The target is a bacterial EndoU nuclease domain-containing protein from Micromonosporaceae.

Target sequence: MRPGRPKGSGYHYRPGGEDFPDRRILPGSKVTYPNGVYKAEPEFFDPTLNPPAGAWKPKAGNGGVSTFFPDDWTPAQVDNAVSGAFKNSTQVSGNKWIGTYHGVTIEGFYNQSGGFTHGWPVP

Starting minibinder sequence: MKVTYSIFAMVDENGNIIYKMRRGEGPYRQLSEEELKALGVKKVTIEVDPFDDDQQAPLPKTFTVDE

Co-folded model of the target and the binder:
């Protein structure tokens, strides 16, 4: 997670393989592809469940599965990959785009200004 | 000891509503139609906002058993 991320951006990057206080992947759910992209099952902390303790809840969509950029990429590499893929992108459906960056396929959403909000890798 | 099971309604990659159960903080397992009937799970409607990649499953149905 990064400061200032748009709401709705999901969980798609774990720098150094570490989770955040409010989002994690379920242990044992990580499945890695040869290029370092992986899929896993994200959970988000809901502090209003089981007060005062809170509880973790799974992602609602895509069967509870998200895709992640390689953990050993830097934040700058991830930013460059998403923006680079968007630069060569085409529209695929609704508000989604698809592009490539150095052989990695990346999808994302458009923002209201004709740019993008965020992106995620496609294994 | 008492163990809580949680049943989460979710949406799969094809847009179908599915139900997954976990024991405590363990891994999720998808429930069959027969299991849903046996557990008395009322089916719900979920609309996944295609613009909200942070959307969490709705509140789970839970039950506690002695194990």
């Amino acid at each position: 997670m990064r400061p200032g991320r748009p709401k709705g951006s999901g969980y798609h990057y774990r720098p150094g393989g570490e989770d955040f206080p409010d989002r994690r992947i379920l242990p044992g759910s990580k499945v890695t592809y040869p290029n370092g992209v992986y899929k896993a099952e994200p959970e988000f902390f809901d502090p209003t469940l089981n007060p005062p303790a809170g509880a973790w809840k799974p992602k609602a969509g895509n069967g509870g599965v998200s895709t992640f950029f390689p953990d050993d990429w830097t934040p700058a590499q991830v930013d460059n990959a998403v923006s680079g893929a968007f630069k060569n992108s085409t529209q695929v459906s609704g508000n989604k785009w698809i592009g490539t960056y150095h052989g990695v396929t990346i999808e994302g959403f458009y923002n209201q200004s004709g740019g993008f909000t965020h992106g995620w890798p496609v294994p | 000891m008492k163990v809580t099971y949680s049943i989460f309604a979710m949406v799969d990659e094809n847009g179908n509503i599915i139900y997954k159960m976990r024991r405590g903080e363990g891994p999720y397992r998808q429930l069959s139609e027969e299991e849903l009937k046996a557990l008395g799970v009322k089916k719900v409607t979920i609309e996944v906002d295609p613009f909200d990649d942070d959307q969490q499953a709705p509140l789970p149905k839970t039950f506690t058993v002695d194990e």

All structures and effects described here are computed predictions, and no binding has been measured.

## Variant 1: I18L, V48Q, D52S

Binder residues I18 (strand 2), V48 and D52 (both loop) only graze target G63, A60 and G8, respectively. Mutating them together is predicted to diminish binding greatly. No reliable complex emerges, and such marginal contacts do not explain the loss.

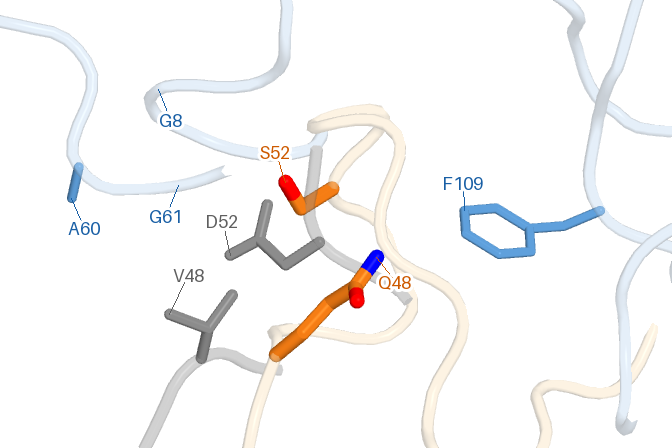
D52S and V48Q with target G8, A60, G61 and F109; old side chains are gray, new ones orange and target residues blue. These views use one predicted model apiece and draw its polar contacts as dashes; some don't hold up in repeat predictions, and the text doesn't count them.

## Variant 2: K20Y, Q55L, Q56H

Binder K20 hydrogen-bonds to the target's G63 backbone. In the binder loop, Q55 pairs backbones with target A60, and Q56 rests against target F44 and K57. The variant is predicted to bind far more weakly. Its placement is uncertain, though losing polar side chains at 20 and 55 may contribute.

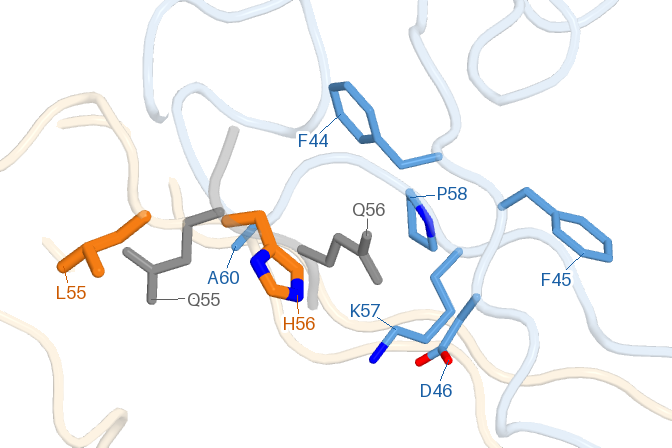
Q56H and Q55L, overlaid on the parent's pose, with target F44, K57 and A60.

## Variant 3: E13R, P50L, A57K

Binder loop residues E13 and P50 brush target N62/G63 and F109, respectively, while A57 bonds through its backbone to target K57 and P58. Predicted binding falls sharply, and the model cannot settle on an arrangement. A long, positive lysine may fit poorly beside the target's own K57.

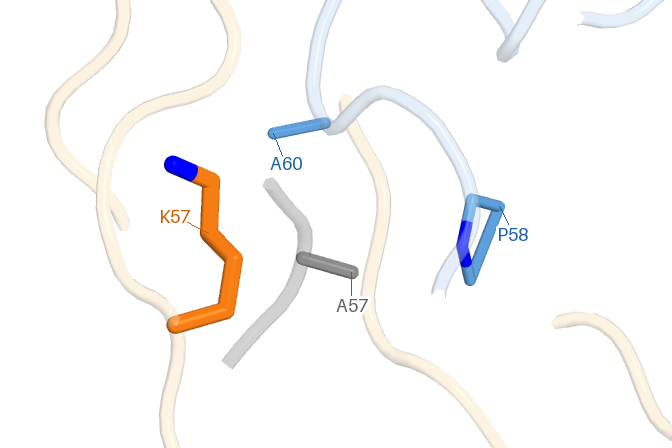
A57K, overlaid on the parent's pose, with target P58 and A60.

## Variant 4: D54T, Q56T, A57I

Binder D54 hydrogen-bonds to the target's G8 and G10 backbone and forms a salt bridge with R23. Binder Q56 and A57 lie along the target's K57–P58 stretch. These mutations are predicted to diminish binding substantially. T54 and T56 hydrogen-bond to target R5 and K57, but D54's bonds and the backbone pairing at binder position 57 disappear. The new bonds apparently do not compensate.

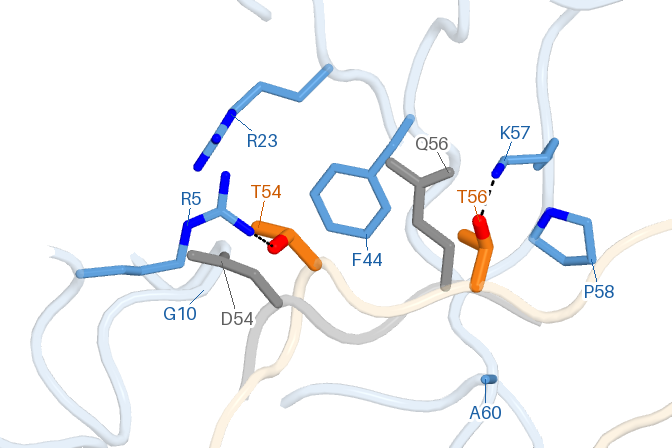
D54T and Q56T with target R5, G10, R23, F44 and K57.

## Variant 5: E25L, A57K, P58A

Binder loop residue E25 forms a salt bridge with target R24, A57 pairs with the target backbone, and binder P58 skims target K57. The variant is predicted to bind much more weakly and yields no trustworthy structure. Leucine cannot keep the salt bridge, and A57K is again a suspect.

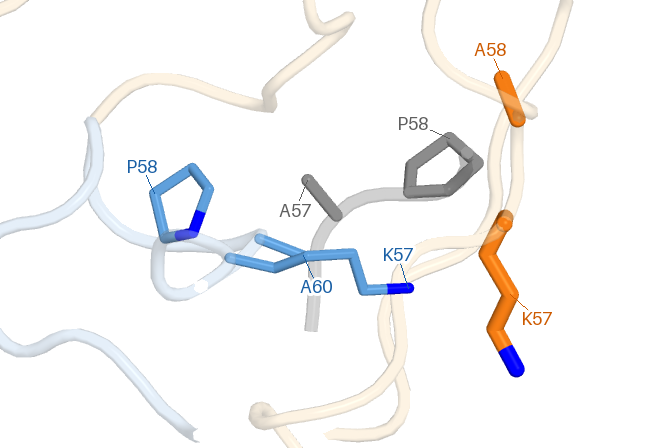
A57K and P58A, overlaid on the parent's pose, with target K57, P58 and A60.

## Variant 6: V11A, Q56E, T62Q

Binder V11, in strand 1, makes backbone hydrogen bonds with target A60, N62 and G63. Q56 touches target F44 and K57, while T62, in strand 3, has no stable partner. The combination is predicted to boost binding and becomes the parent sequence. A11 keeps the backbone bonds, E56 forms a salt bridge with target K57 despite the nearby negative D46, and Q62 hydrogen-bonds to target N50. Either new polar contact could account for the gain.

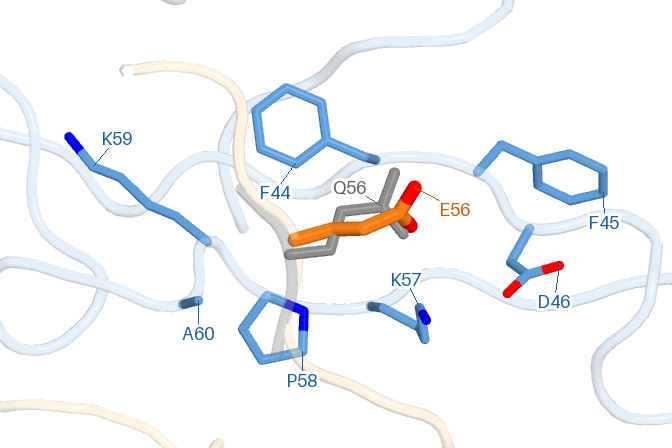
Q56E with target F44, D46 and K57.

## Variant 7: E13T, P60M, Q62Y

Binder E13 grazes target N62 and G63; in strand 3, P60 leans on target L49 and Q62 bonds to N50. The result is a steep drop in predicted binding. The binder shifts, M60 leaves L49, and Y62 merely brushes N50. The bulky ring may be a poor substitute for glutamine's amide.

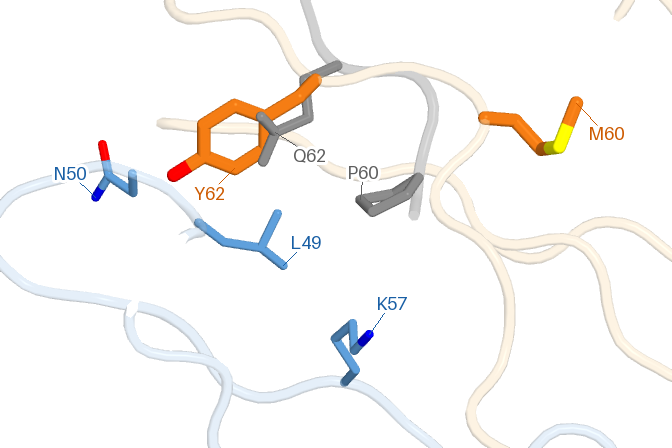
Q62Y and P60M with target L49, N50 and K57.

## Variant 8: P50Y, D54R, E56M

Binder P50 has no persistent contact in this parent, D54 bonds to the target's S9–G10 backbone, and E56 pairs with target K57. This variant is predicted to bind more weakly. Y50 reaches target F109 and M56 retains its packing, but the salt bridge and D54's bonds are gone. R54 also brings positive charge near target R23, which is probably unfavorable.

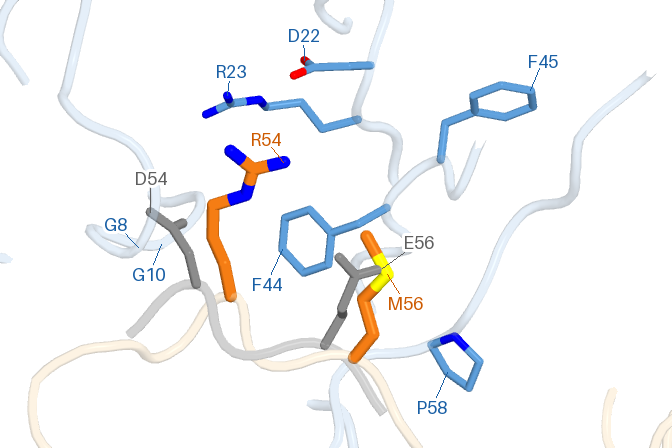
D54R and E56M with target G8, G10, R23 and F44.

## Variant 9: F51E, P60V, T64E

Binder loop residue F51 lies against target F109, P60 touches target L49, and T64, in strand 3, has no steady partner. The variant is predicted to bind more tightly and is the new parent sequence. E51 keeps the F109 contact while packing against and hydrogen-bonding to target N95; V60 and E64 make no lasting contacts. The added bond is a plausible cause, although no variant isolates it.

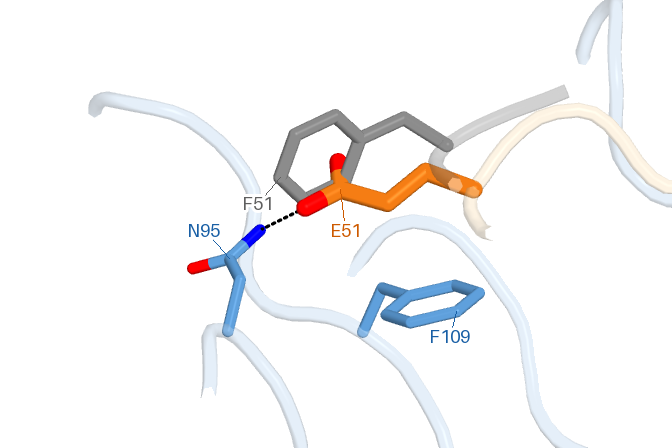
F51E with target N95 and F109.

## Variant 10: D52A, Q55F, E56D

Binder D52 skims target G8, Q55 pairs with target A60, and E56 forms its salt bridge with K57. The mutations are predicted to diminish binding. F55 preserves the backbone pairing, but D56 forms its salt bridge with target R2 instead, and binder D53 loses its backbone bond to target G8. The shorter acid may be less suited to reaching the K57 charge.

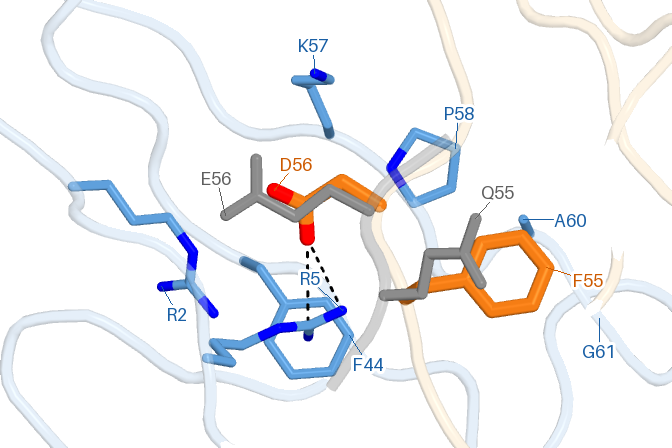
E56D and Q55F with target R2, F44, K57 and A60.

## Variant 11: A11G, D52A, Q62H

Binder A11 bonds to the backbone of the target's A60–G63 loop, D52 grazes target G8, and Q62 bonds to N50. Weaker binding is predicted. G11 retains its backbone bonds, but H62 loses N50, and binder E51 and D54 lose hydrogen bonds to target N95 and G8/G10. These scattered losses suggest a less well seated binder.

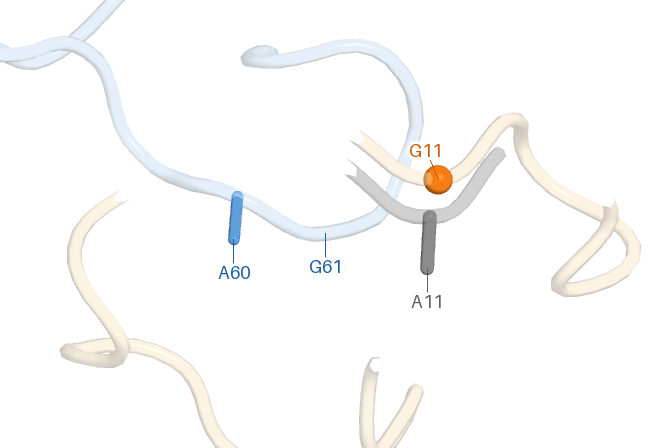
A11G with target A60 and G61.

## Variant 12: E51L, D52S, D54W

Binder E51 hydrogen-bonds to target N95, D52 lightly touches G8, and D54 bonds along the target's G8–G10 backbone. This set is predicted to diminish binding. L51 and W54 still touch target F109 and G8, respectively, but neither hydrogen-bonds. Hydrophobic bulk seems a poor replacement for a carboxylate at these sites.

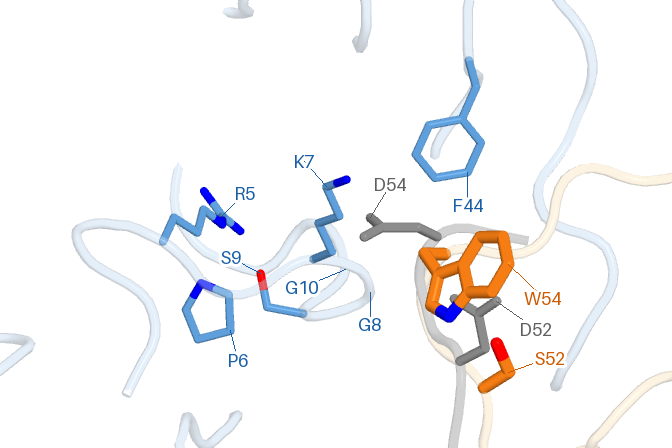
D54W and D52S with target G8, S9 and G10.

## Variant 13: A57T, P58I, Q62E

Binder A57 sits against target P58 and A60, binder P58 has no regular partner, and Q62 bonds to target N50. The variant is predicted to bind far more weakly. T57 adds hydrogen bonds, yet E62 loses N50 and binder D54 releases the target's G8 backbone. Replacing the proline may alter the loop's shape, but the contacts do not explain so large a loss.

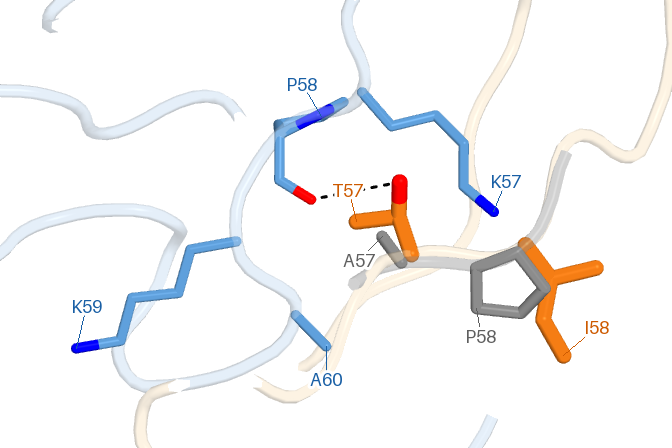
A57T and P58I with target K57, P58 and A60.

## Variant 14: F8K, E51H, D54S

Binder F8, in strand 1, covers target K57 and P58, while E51 and D54 bond to target N95 and G8–G10. Predicted binding drops heavily, with no dependable placement of the binder. Removing an aromatic ring and two acids while adding a lysine plausibly mismatches this lysine- and arginine-bearing surface.

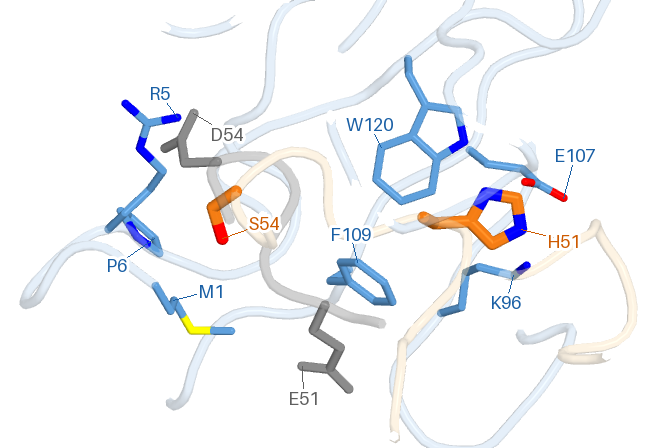
D54S and E51H with target R5, K96, F109 and W120.

## Variant 15: F8Y, V48Y, E56H

Binder F8 rests on target K57 and P58, V48 touches target A60, and E56 pairs with K57. The variant is predicted to bind more weakly. Y8 keeps its packing and Y48 also reaches target G61, but H56 forms no salt bridge and binder Q62 loses target N50. The extra packing probably cannot offset these polar losses.

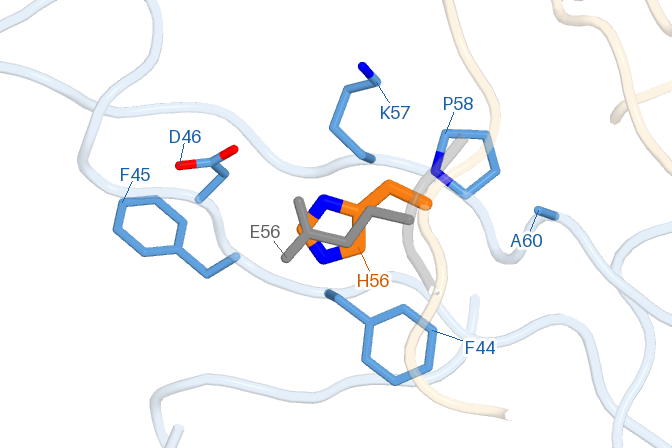
E56H with target F44, D46 and K57.

## Variant 16: I7V, L36A, P50E

Binder I7 (strand 1) and L36 (helix 1) have no steady target contacts, and P50 only brushes target F109. Together, the mutations are predicted to diminish binding. Their contacts are essentially unchanged and offer no explanation, although smaller side chains at 7 and 36 could loosen the binder's own fold.

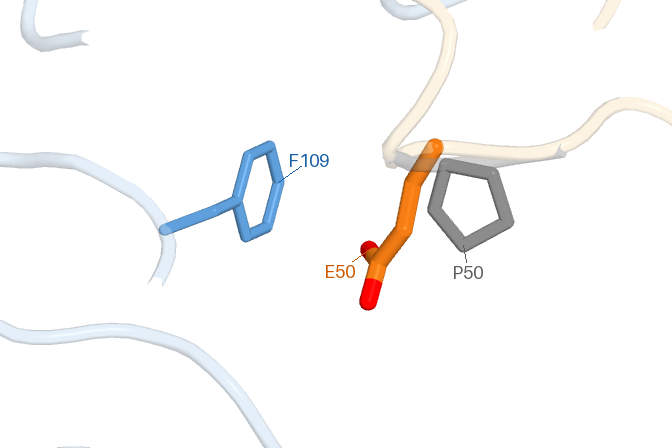
P50E with target F109.

## Final design and target preferences

Variant 9 is the best design overall. It carries V11A, F51E, Q56E, P60V, T62Q and T64E, has a confidently modelled interface, and is predicted to bind far more tightly than the starting sequence.

Final sequence: MKVTYSIFAMADENGNIIYKMRRGEGPYRQLSEEELKALGVKKVTIEVDPEDDDQEAPLVKQFEVDE

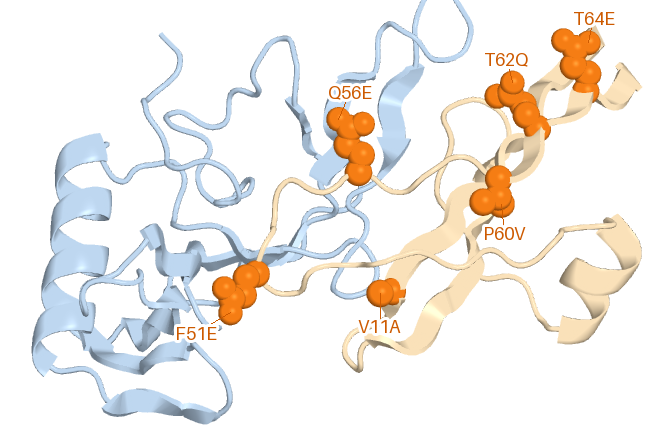
The final complex, with the target pale blue, the binder pale orange and side chains that differ from the start as orange spheres.

The predictions favor a binder that pairs backbones with the target's P58–G63 stretch through positions 11, 55 and 57, with alanine at 11 and 57. Binder F8, M10 and Y28 pack around target P58, and K20 bonds to the G63 backbone. Binder R22 and E25 complement target E43 and R24.

They also favor an acidic binder loop: E51 for target N95, D53 for H12 and K59, D54 for the G8–G10 backbone, and E56 for K57. Glutamine at binder position 62 suits target N50.

The changes to avoid are enlarging binder A57, replacing D54 or Q62, shortening or neutralizing E56, and trading hydrogen bonds for hydrophobic bulk. Because mutations were always tested in groups, these preferences are inferences rather than isolated effects.